# A minibinder for a DUF1540 domain from Eubacteriales

The target was a DUF1540 domain-containing protein from Eubacteriales, and the sequence used may be a single domain of it.

Target: MPFLSCSAVKCIYNEDNYCRKGDILVEGNQAQEACETCCSSFREDEGGMTAKNSAGEPSGKIQVDCTACNCRYNENEKCQAGQIAIAGSSACQCRQTECSTFSKE

The binder began as a helical miniprotein of 66 residues.

Starting binder: PSFDEKVRMMADFIQRMMEENGGEMYPPEVRRRFRVVLSEAEFQEAFTRAFVILADRTYEAARANQ

Backbone model:
Amino acid sequence: MPFLSCSAVKCIYNEDNYCRKGDILVEGNQAQEACETCCSSFREDEGGMTAKNSAGEPSGKIQVDCTACNCRYNENEKCQAGQIAIAGSSACQCRQTECSTFSKE
Amino acid sequence: PSFDEKVRMMADFIQRMMEENGGEMYPPEVRRRFRVVLSEAEFQEAFTRAFVILADRTYEAARANQ
């Protein structure tokens, strides 16, 4: 399981760069660059911190399912990187996020 | 130090933290160490870049041990 840093601070699951969801899906089936990927699990926090999913305590380790089959870290639609970074500090929609760790084979 | 140097210092700091703590790293500790020299926006970008560096280091280290 990769260690996650998430900069998408407007996501309801984001807490101190942790993801409280515990698992995410990164989409990018035909991606050739990081900017063509996104965290499809992103959900905007619409005005409060009370809408958090009760998925448990924040954790750095996260299960990452990933459709970006061109990424060197992808094995059988799972991310095998040691560390993963999700970018999108201004993101209000999942399309505005990206997996910065994406690296083409 | 330049921004790029701060990113590398952060990656090194995180890597050492993970080595000393069974693979765990703690974003609040990284924030406490680096927010004295980085704004919040700079911290978020540096943290992202540091994790990209770490992923590459981890990948290359695994290949070198093959």
């Amino acid at each position: 399981m990769p260690f996650l840093s998430c900069s998408a601070v407007k996501c309801i699951y984001n807490e101190d760069n942790y993801c409280r969801k515990g698992d995410i899906l990164v989409e990018g089936n035909q991606a050739q660059e990081a900017c063509e990927t996104c965290c499809s699990s992103f959900r905007e926090d619409e005005g409060g911190m009370t809408a958090k999913n009760s998925a448990g305590e924040p954790s750095g380790k996260i299960q990452v399912d990933c459709t970006a089959c061109n990424c060197r870290y992808n094995e059988n639609e799972k991310c095998q990187a040691g560390q993963i970074a999700i970018a999108g500090s201004s993101a209000c929609q999942c399309r505005q996020t990206e997996c910065s760790t994406f690296s083409k084979e | 130090p330049s921004f790029d140097e701060k990113v590398r210092m952060m990656a090194d700091f995180i890597q050492r933290m993970m080595e000393e703590n069974g693979g765990e790293m703690y974003p609040p500790e990284v924030r406490r160490r680096f927010r004295v020299v980085l704004s919040e926006a700079e911290f978020q970008e540096a943290f992202t870049r540091a994790f990209v560096i770490l992923a590459d280091r981890t990948y290359e280290a695994a290949r070198a041990n093959q």

The site on the target combined strand residues, including Phe3 to Ser5 and Gln83, with loop residues such as Ser7, Asn17, Tyr18, Arg72 and Tyr73. The binder's third helix supplied most of the contacts, joined by its first two helices and the loop between them. All structures and outcomes described here were predicted by a model, and none was measured in an experiment. Each step mutated the reference, meaning the best design so far, and was compared with it. Mutations always refer to the binder.

1. Ala55Leu enlarged a third-helix residue that lay against target Gln83 and made backbone hydrogen bonds with Gln83 and Tyr73. The mutation was predicted to impair binding severely, and the model found no reliable pose. With the helix so close to the target here, there was probably too little room for leucine.

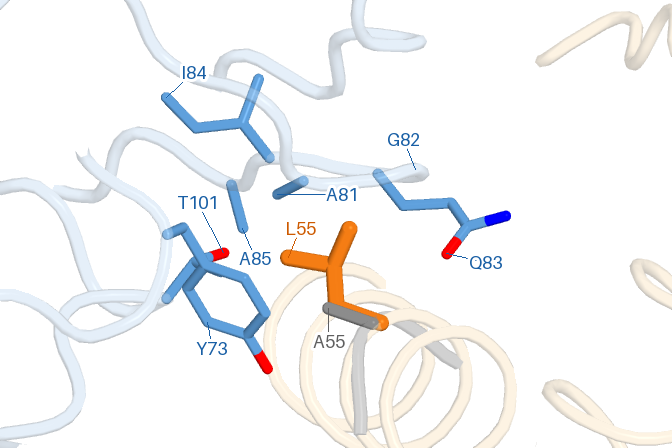
Ala55Leu is overlaid on the reference pose near target Tyr73 and Gln83, with the old side chain in gray, the new one in orange and target residues in blue. The close-ups each come from a single predicted structure, whose polar contacts are dashed; the text follows the consensus of the predictions, so the two can differ.

2. Gln44Asn + Thr58Glu changed two polar contacts on the third helix: Gln44 hydrogen-bonded to target Ser7 and Asn17, and Thr58 to Gln83. The pair was expected to reduce affinity, and its placement became uncertain. Asparagine may have been too short to reach both partners, or glutamate too long beside Gln83.

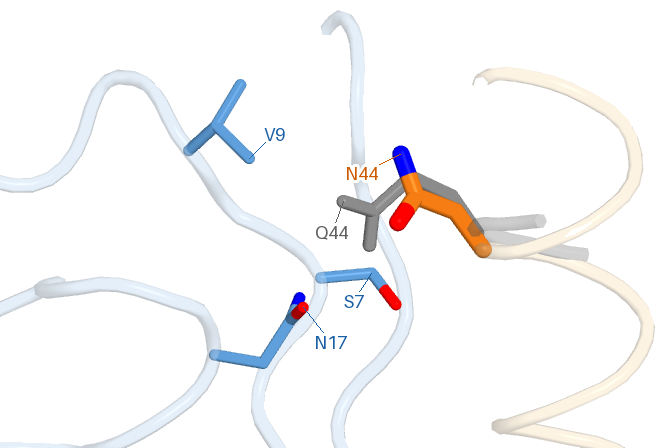
Gln44Asn is shown with target Ser7, Val9 and Asn17.

3. Tyr59Arg replaced a third-helix ring that rested on target Arg72 and Tyr73. Binding was predicted to be greatly impaired, with no dependable pose. The mutation likely gave up a flat packing surface while bringing a positive charge close to Arg72.

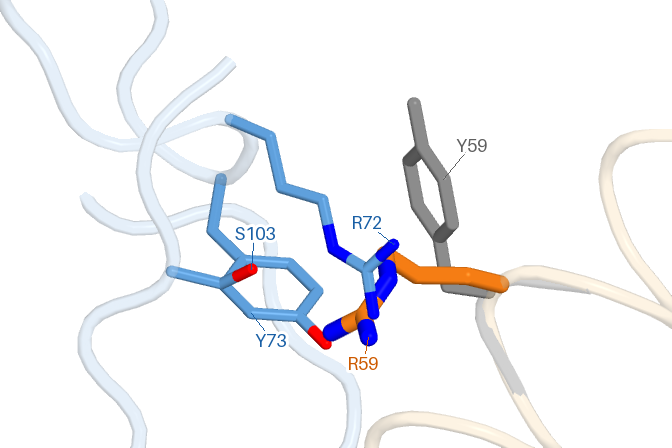
Tyr59Arg is overlaid on the reference pose beside target Arg72 and Tyr73.

4. Gly23Ser + Glu24Gln altered two loop residues that only grazed target Phe3 and Lys61. Expected affinity stayed about the same, and the reference was retained. Both new residues still brushed those partners, and Gln24 also came near Pro58 and Ser59. Such light contacts apparently tolerated these modest polar substitutions.

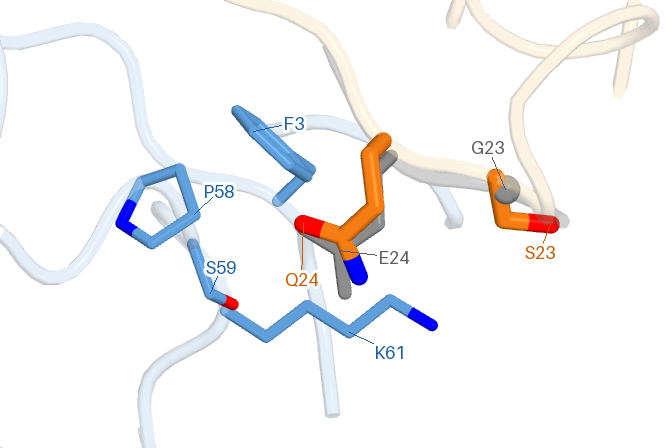
Gly23Ser + Glu24Gln is shown with target Phe3, Pro58, Ser59 and Lys61.

5. Leu54Lys + Ala55Asn put polar side chains at two positions that packed against target Gln83, with Ala55 also providing its backbone hydrogen bonds. A large reduction in affinity was expected, and the binder could not be placed with confidence. Crowding at position 55 would fit step 1, although the charge on Lys54 could also have been responsible.

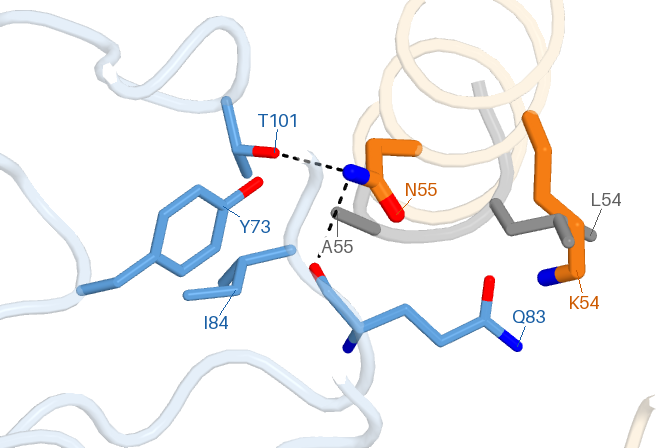
Leu54Lys + Ala55Asn is shown with target Tyr73, Gln83, Ile84 and Thr101.

6. Pro27Glu changed a second-helix residue that sat against target Asn17 and Tyr18. This was predicted to impair binding sharply and left no trustworthy pose. A carboxylate was probably a poor substitute for a nonpolar contact, particularly near the target's acidic Asp16.

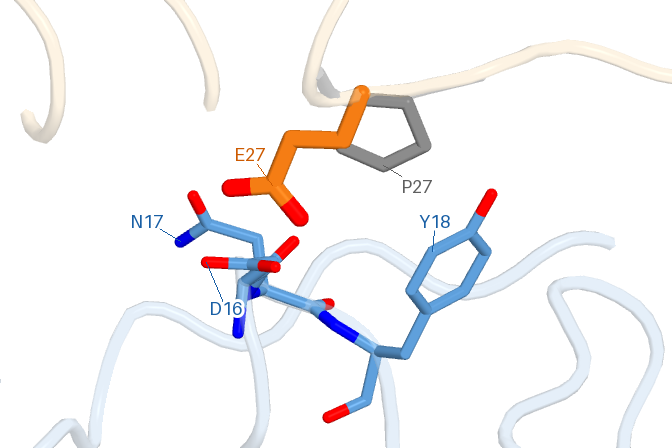
Pro27Glu is overlaid on the reference pose near target Asp16, Asn17 and Tyr18.

7. Glu60Ser shortened a third-helix residue that formed a salt bridge with target Arg72. Binding was predicted to be essentially unchanged, so the reference stayed. Ser60 made no lasting contact with the target. The bridge may have been dispensable because binder Asp56 also paired with Arg72, and exposed ion pairs often contribute little.

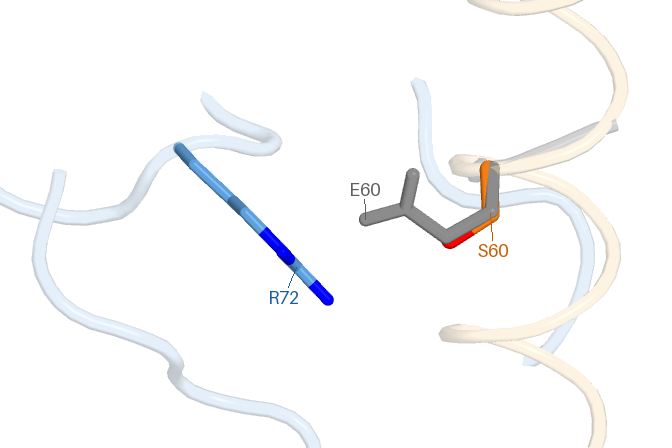
Glu60Ser is shown with target Arg72.

8. Thr48Gln lengthened a third-helix side chain that hydrogen-bonded to target Ser7. The substitution was expected to reduce affinity. Gln48 lost that bond and lay against Ala87 instead. Binder Phe51 traded its contact with Leu4 for Ile84 and Ala85, and binder Ala55 stopped packing against Gln83, suggesting that the longer side chain had nudged the helix out of position.

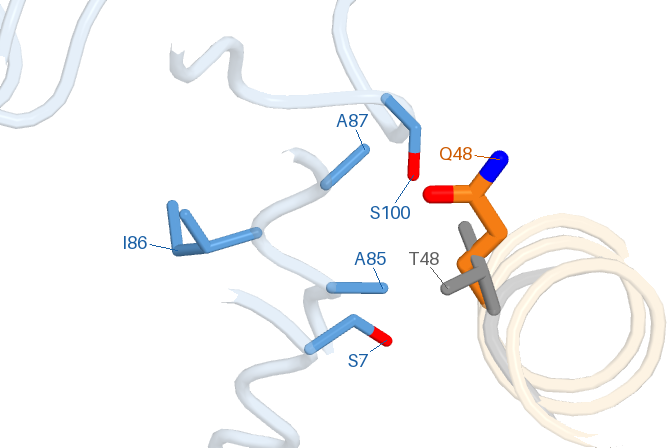
Thr48Gln is shown with target Ser7, Ala85, Ala87 and Ser100.

9. Phe51Leu removed a ring in the middle of the interface that spanned target Phe3, Leu4, Ser5 and Gln83. Impaired binding was predicted. Leu51 kept Ser5 and Gln83 and gained Ala85, but no longer reached Phe3 or Leu4. Binder Met18 and Thr48 picked up contacts, while Leu54 and Ala55 lost their packing on Gln83. The short, branched side chain seemed to cover these strands poorly.

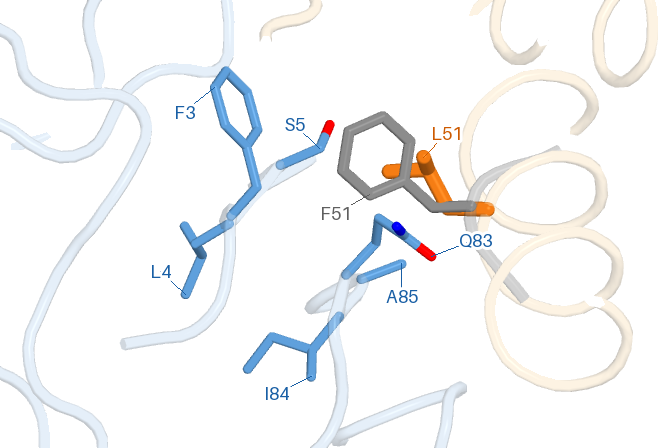
Phe51Leu is shown with target Phe3 to Ser5 and Gln83 to Ala85.

10. Phe51Met + Ala62Arg replaced the same central ring along with an alanine, late in the third helix, that had no stable target contact. Together they were expected to enhance affinity, and this design became the reference. Met51 packed against target Leu4, Ser5 and Gln83, while Arg62 hydrogen-bonded to the backbone of Gln80. Flexible methionine may have followed the strands better than leucine, and arginine's reach may have added an anchor, but neither mutation was tested alone.

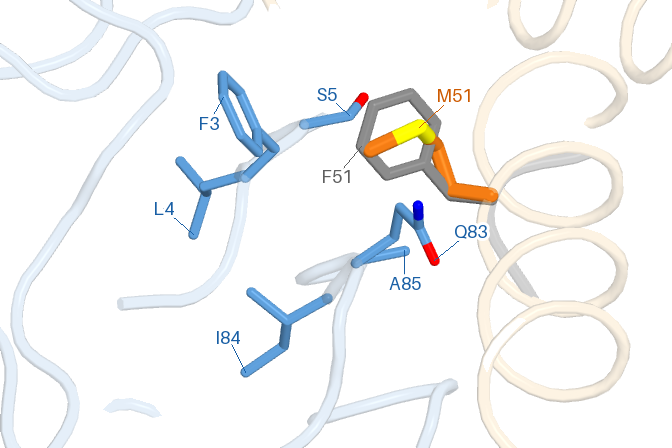
Phe51Met is shown with target Phe3 to Ser5 and Gln83 to Ala85.

11. Glu24Phe + Tyr59Thr changed a loop residue that now lay against target Phe3, and the tyrosine resting on Arg72 and Tyr73. The combination was predicted to impair binding heavily, and no convincing pose emerged. Losing the ring at position 59 was a plausible cause, given step 3, though the bulk of Phe24 may have contributed.

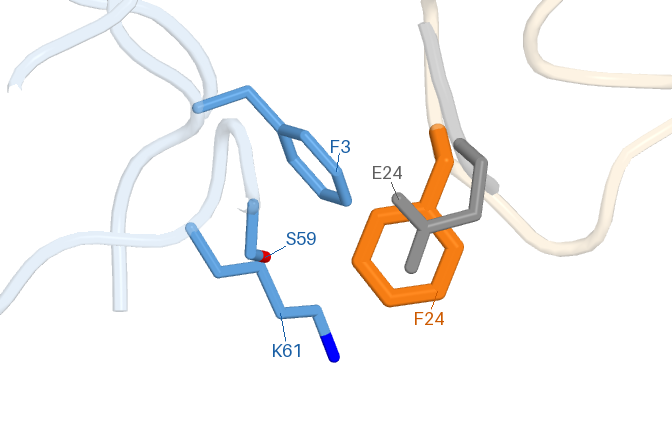
Glu24Phe is overlaid on the reference pose near target Phe3, Ser59 and Lys61.

12. Phe47Leu trimmed a third-helix residue that packed against target Ser5 and Asn17. It was predicted to improve binding and was carried into the new reference. Leu47 kept both contacts, and binder Met18, on the first helix, gained one with Gln83. A smaller hydrophobic side chain perhaps let the binder settle more closely onto the target.

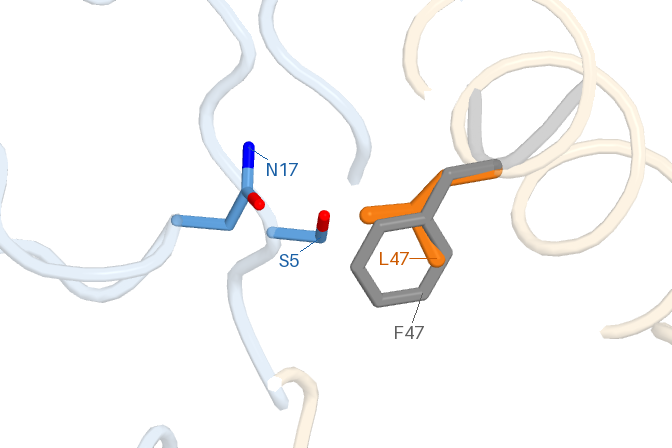
Phe47Leu is shown with target Ser5 and Asn17.

13. Pro28Ala + Tyr59Lys replaced a second-helix proline touching target Asp16 and Tyr18, and the tyrosine against Arg72 and Tyr73. These mutations were expected to reduce affinity greatly. Ala28 only skimmed Asp16, while Lys59 kept both partners but placed its positive charge near Arg72. Binder Asp56 gained a backbone hydrogen bond with Tyr73, and Glu60 formed a salt bridge with Arg72. Charge repulsion, loss of the aromatic ring or thinner packing at position 28 may have outweighed these additions.

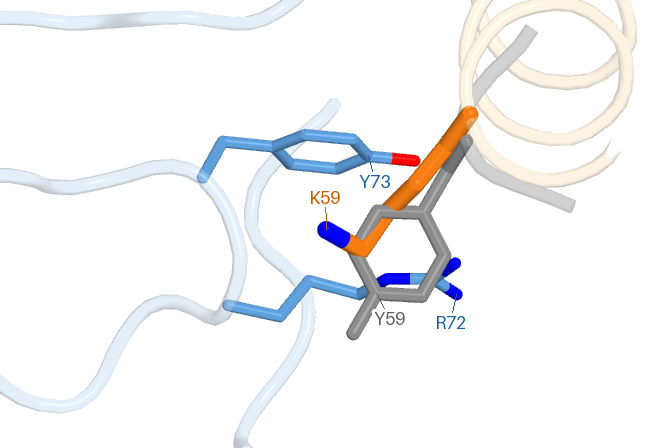
Tyr59Lys is shown with target Arg72 and Tyr73.

14. Gly23Tyr + Glu24Met enlarged the loop's glycine, which grazed target Phe3, and uncharged its neighbor, which lightly touched Phe3 and Ser59 to Lys61. The model predicted impaired binding. Tyr23 remained a marginal contact, whereas Met24 packed against Phe3 and Gly60. The contacts did not explain the loss, though tyrosine may have strained the loop.

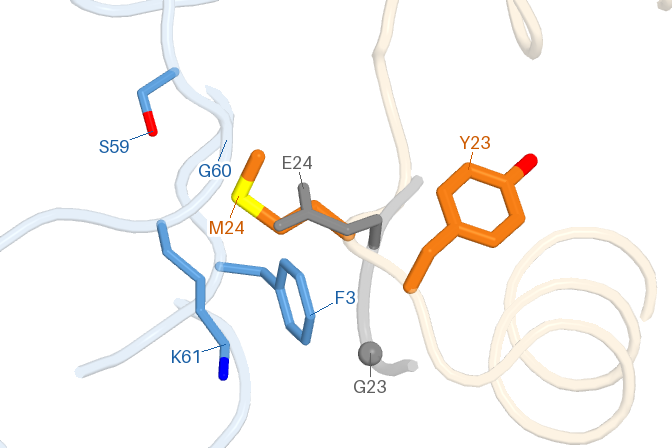
Gly23Tyr + Glu24Met is shown with target Phe3, Ser59, Gly60 and Lys61.

15. Leu54Phe put a ring where leucine had packed against target Gln83. Affinity was expected to fall steeply. Phe54 still touched Gln83, but binder Ala55 lost its backbone hydrogen bond to that residue, and binder Met18 lost contact with Phe3. The ring probably acted as a wedge, holding its neighbors away from the target.

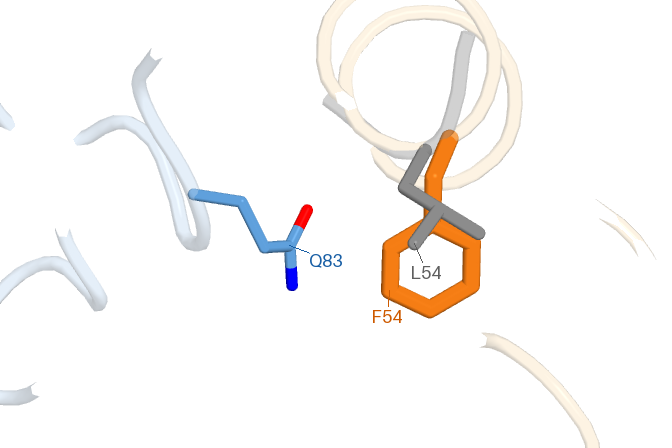
Leu54Phe is shown with target Gln83.

16. Thr48Phe swapped the hydroxyl that bonded to target Ser7 for an aromatic group. Severely impaired binding was predicted, without a reliable pose. Together with step 8, this suggested that the position needed a small side chain able to hydrogen-bond to Ser7.

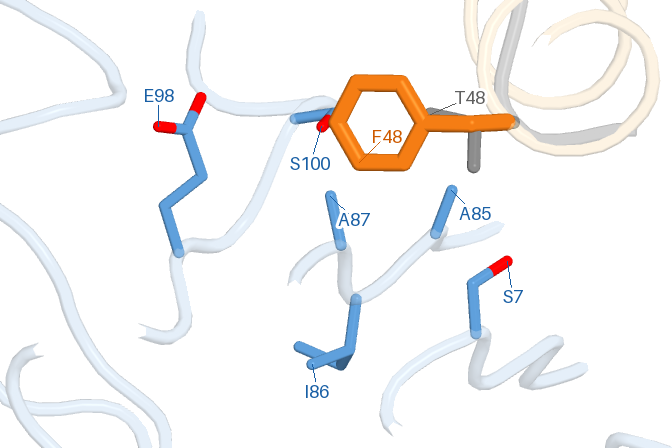
Thr48Phe is overlaid on the reference pose near target Ser7, Ala85, Ala87 and Ser100.

17. Glu24Asp shortened the loop residue that brushed target Phe3 and Ser59 to Lys61, while preserving its charge. This was expected to reduce affinity. Asp24 kept faint contacts with all but Gly60, a difference too small to explain the result well. Since glutamine had been tolerated alongside Ser23, reach may have mattered more than charge, although length did not rescue the variants carrying methionine or phenylalanine.

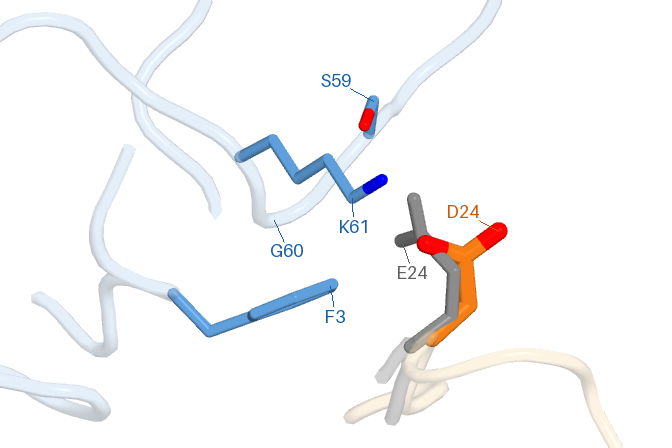
Glu24Asp is shown with target Phe3, Ser59, Gly60 and Lys61.

18. Pro27Ile changed the second-helix proline lying against target Asn17 and Tyr18. The mutation was predicted to improve binding, and it was kept. Ile27 retained both contacts, reached Ser5 and made a backbone hydrogen bond with Tyr18, while binder Pro28 lost its packing on Asp16. Unlike proline, isoleucine has a backbone NH to donate, and unlike the glutamate of step 6, it is nonpolar. Both features probably suited this patch.

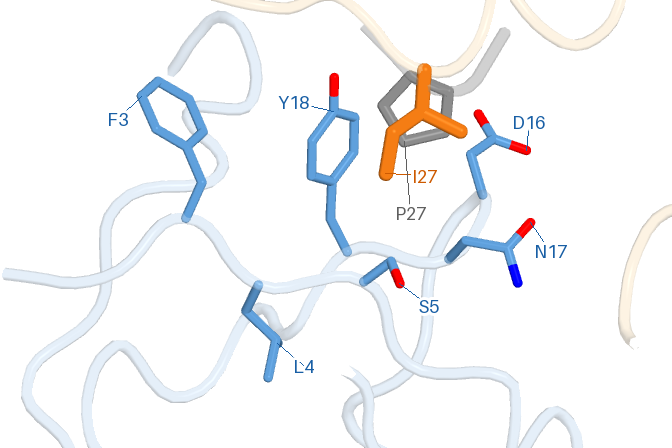
Pro27Ile is shown with target Phe3 to Ser5 and Asp16 to Tyr18.

The best design overall carried Pro27Ile + Phe47Leu + Phe51Met + Ala62Arg. It was predicted to improve binding greatly over the starting design, and its interface was modelled with confidence.

Final binder: PSFDEKVRMMADFIQRMMEENGGEMYIPEVRRRFRVVLSEAEFQEALTRAMVILADRTYEARRANQ

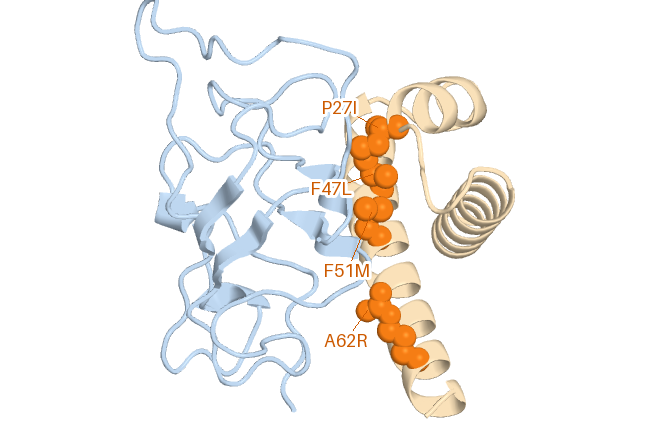
The final complex is shown with the target in pale blue, the binder in pale orange and the side chains that differ from the start as orange spheres.

For this target, the predictions favored a closely seated third helix with moderately sized hydrophobic side chains. Binder Leu47 covered target Ser5 and Asn17, Met51 lay across Phe3, Ser5 and Gln83, and Leu54 and the small Ala55 fitted against Gln83. On the second helix, nonpolar Ile27 suited the Asn17 and Tyr18 patch, while aromatic Tyr59 on the third suited Arg72 and Tyr73. The favored polar contacts were binder Thr48 with target Ser7, Gln44 with Ser7 and Asn17, Thr58 with Gln83, and Arg62 with the Gln80 backbone, although positions 44, 58 and 62 were changed only in pairs, as was methionine introduced at 51.

The predictions disfavored extra bulk at binder positions 48, 54 and 55, leucine at 51, glutamate at 27 and a positive charge in place of Tyr59. The Glu60 salt bridge appeared optional, and the loop at positions 23 and 24 accepted serine and glutamine but gained nothing from large hydrophobic residues or aspartate.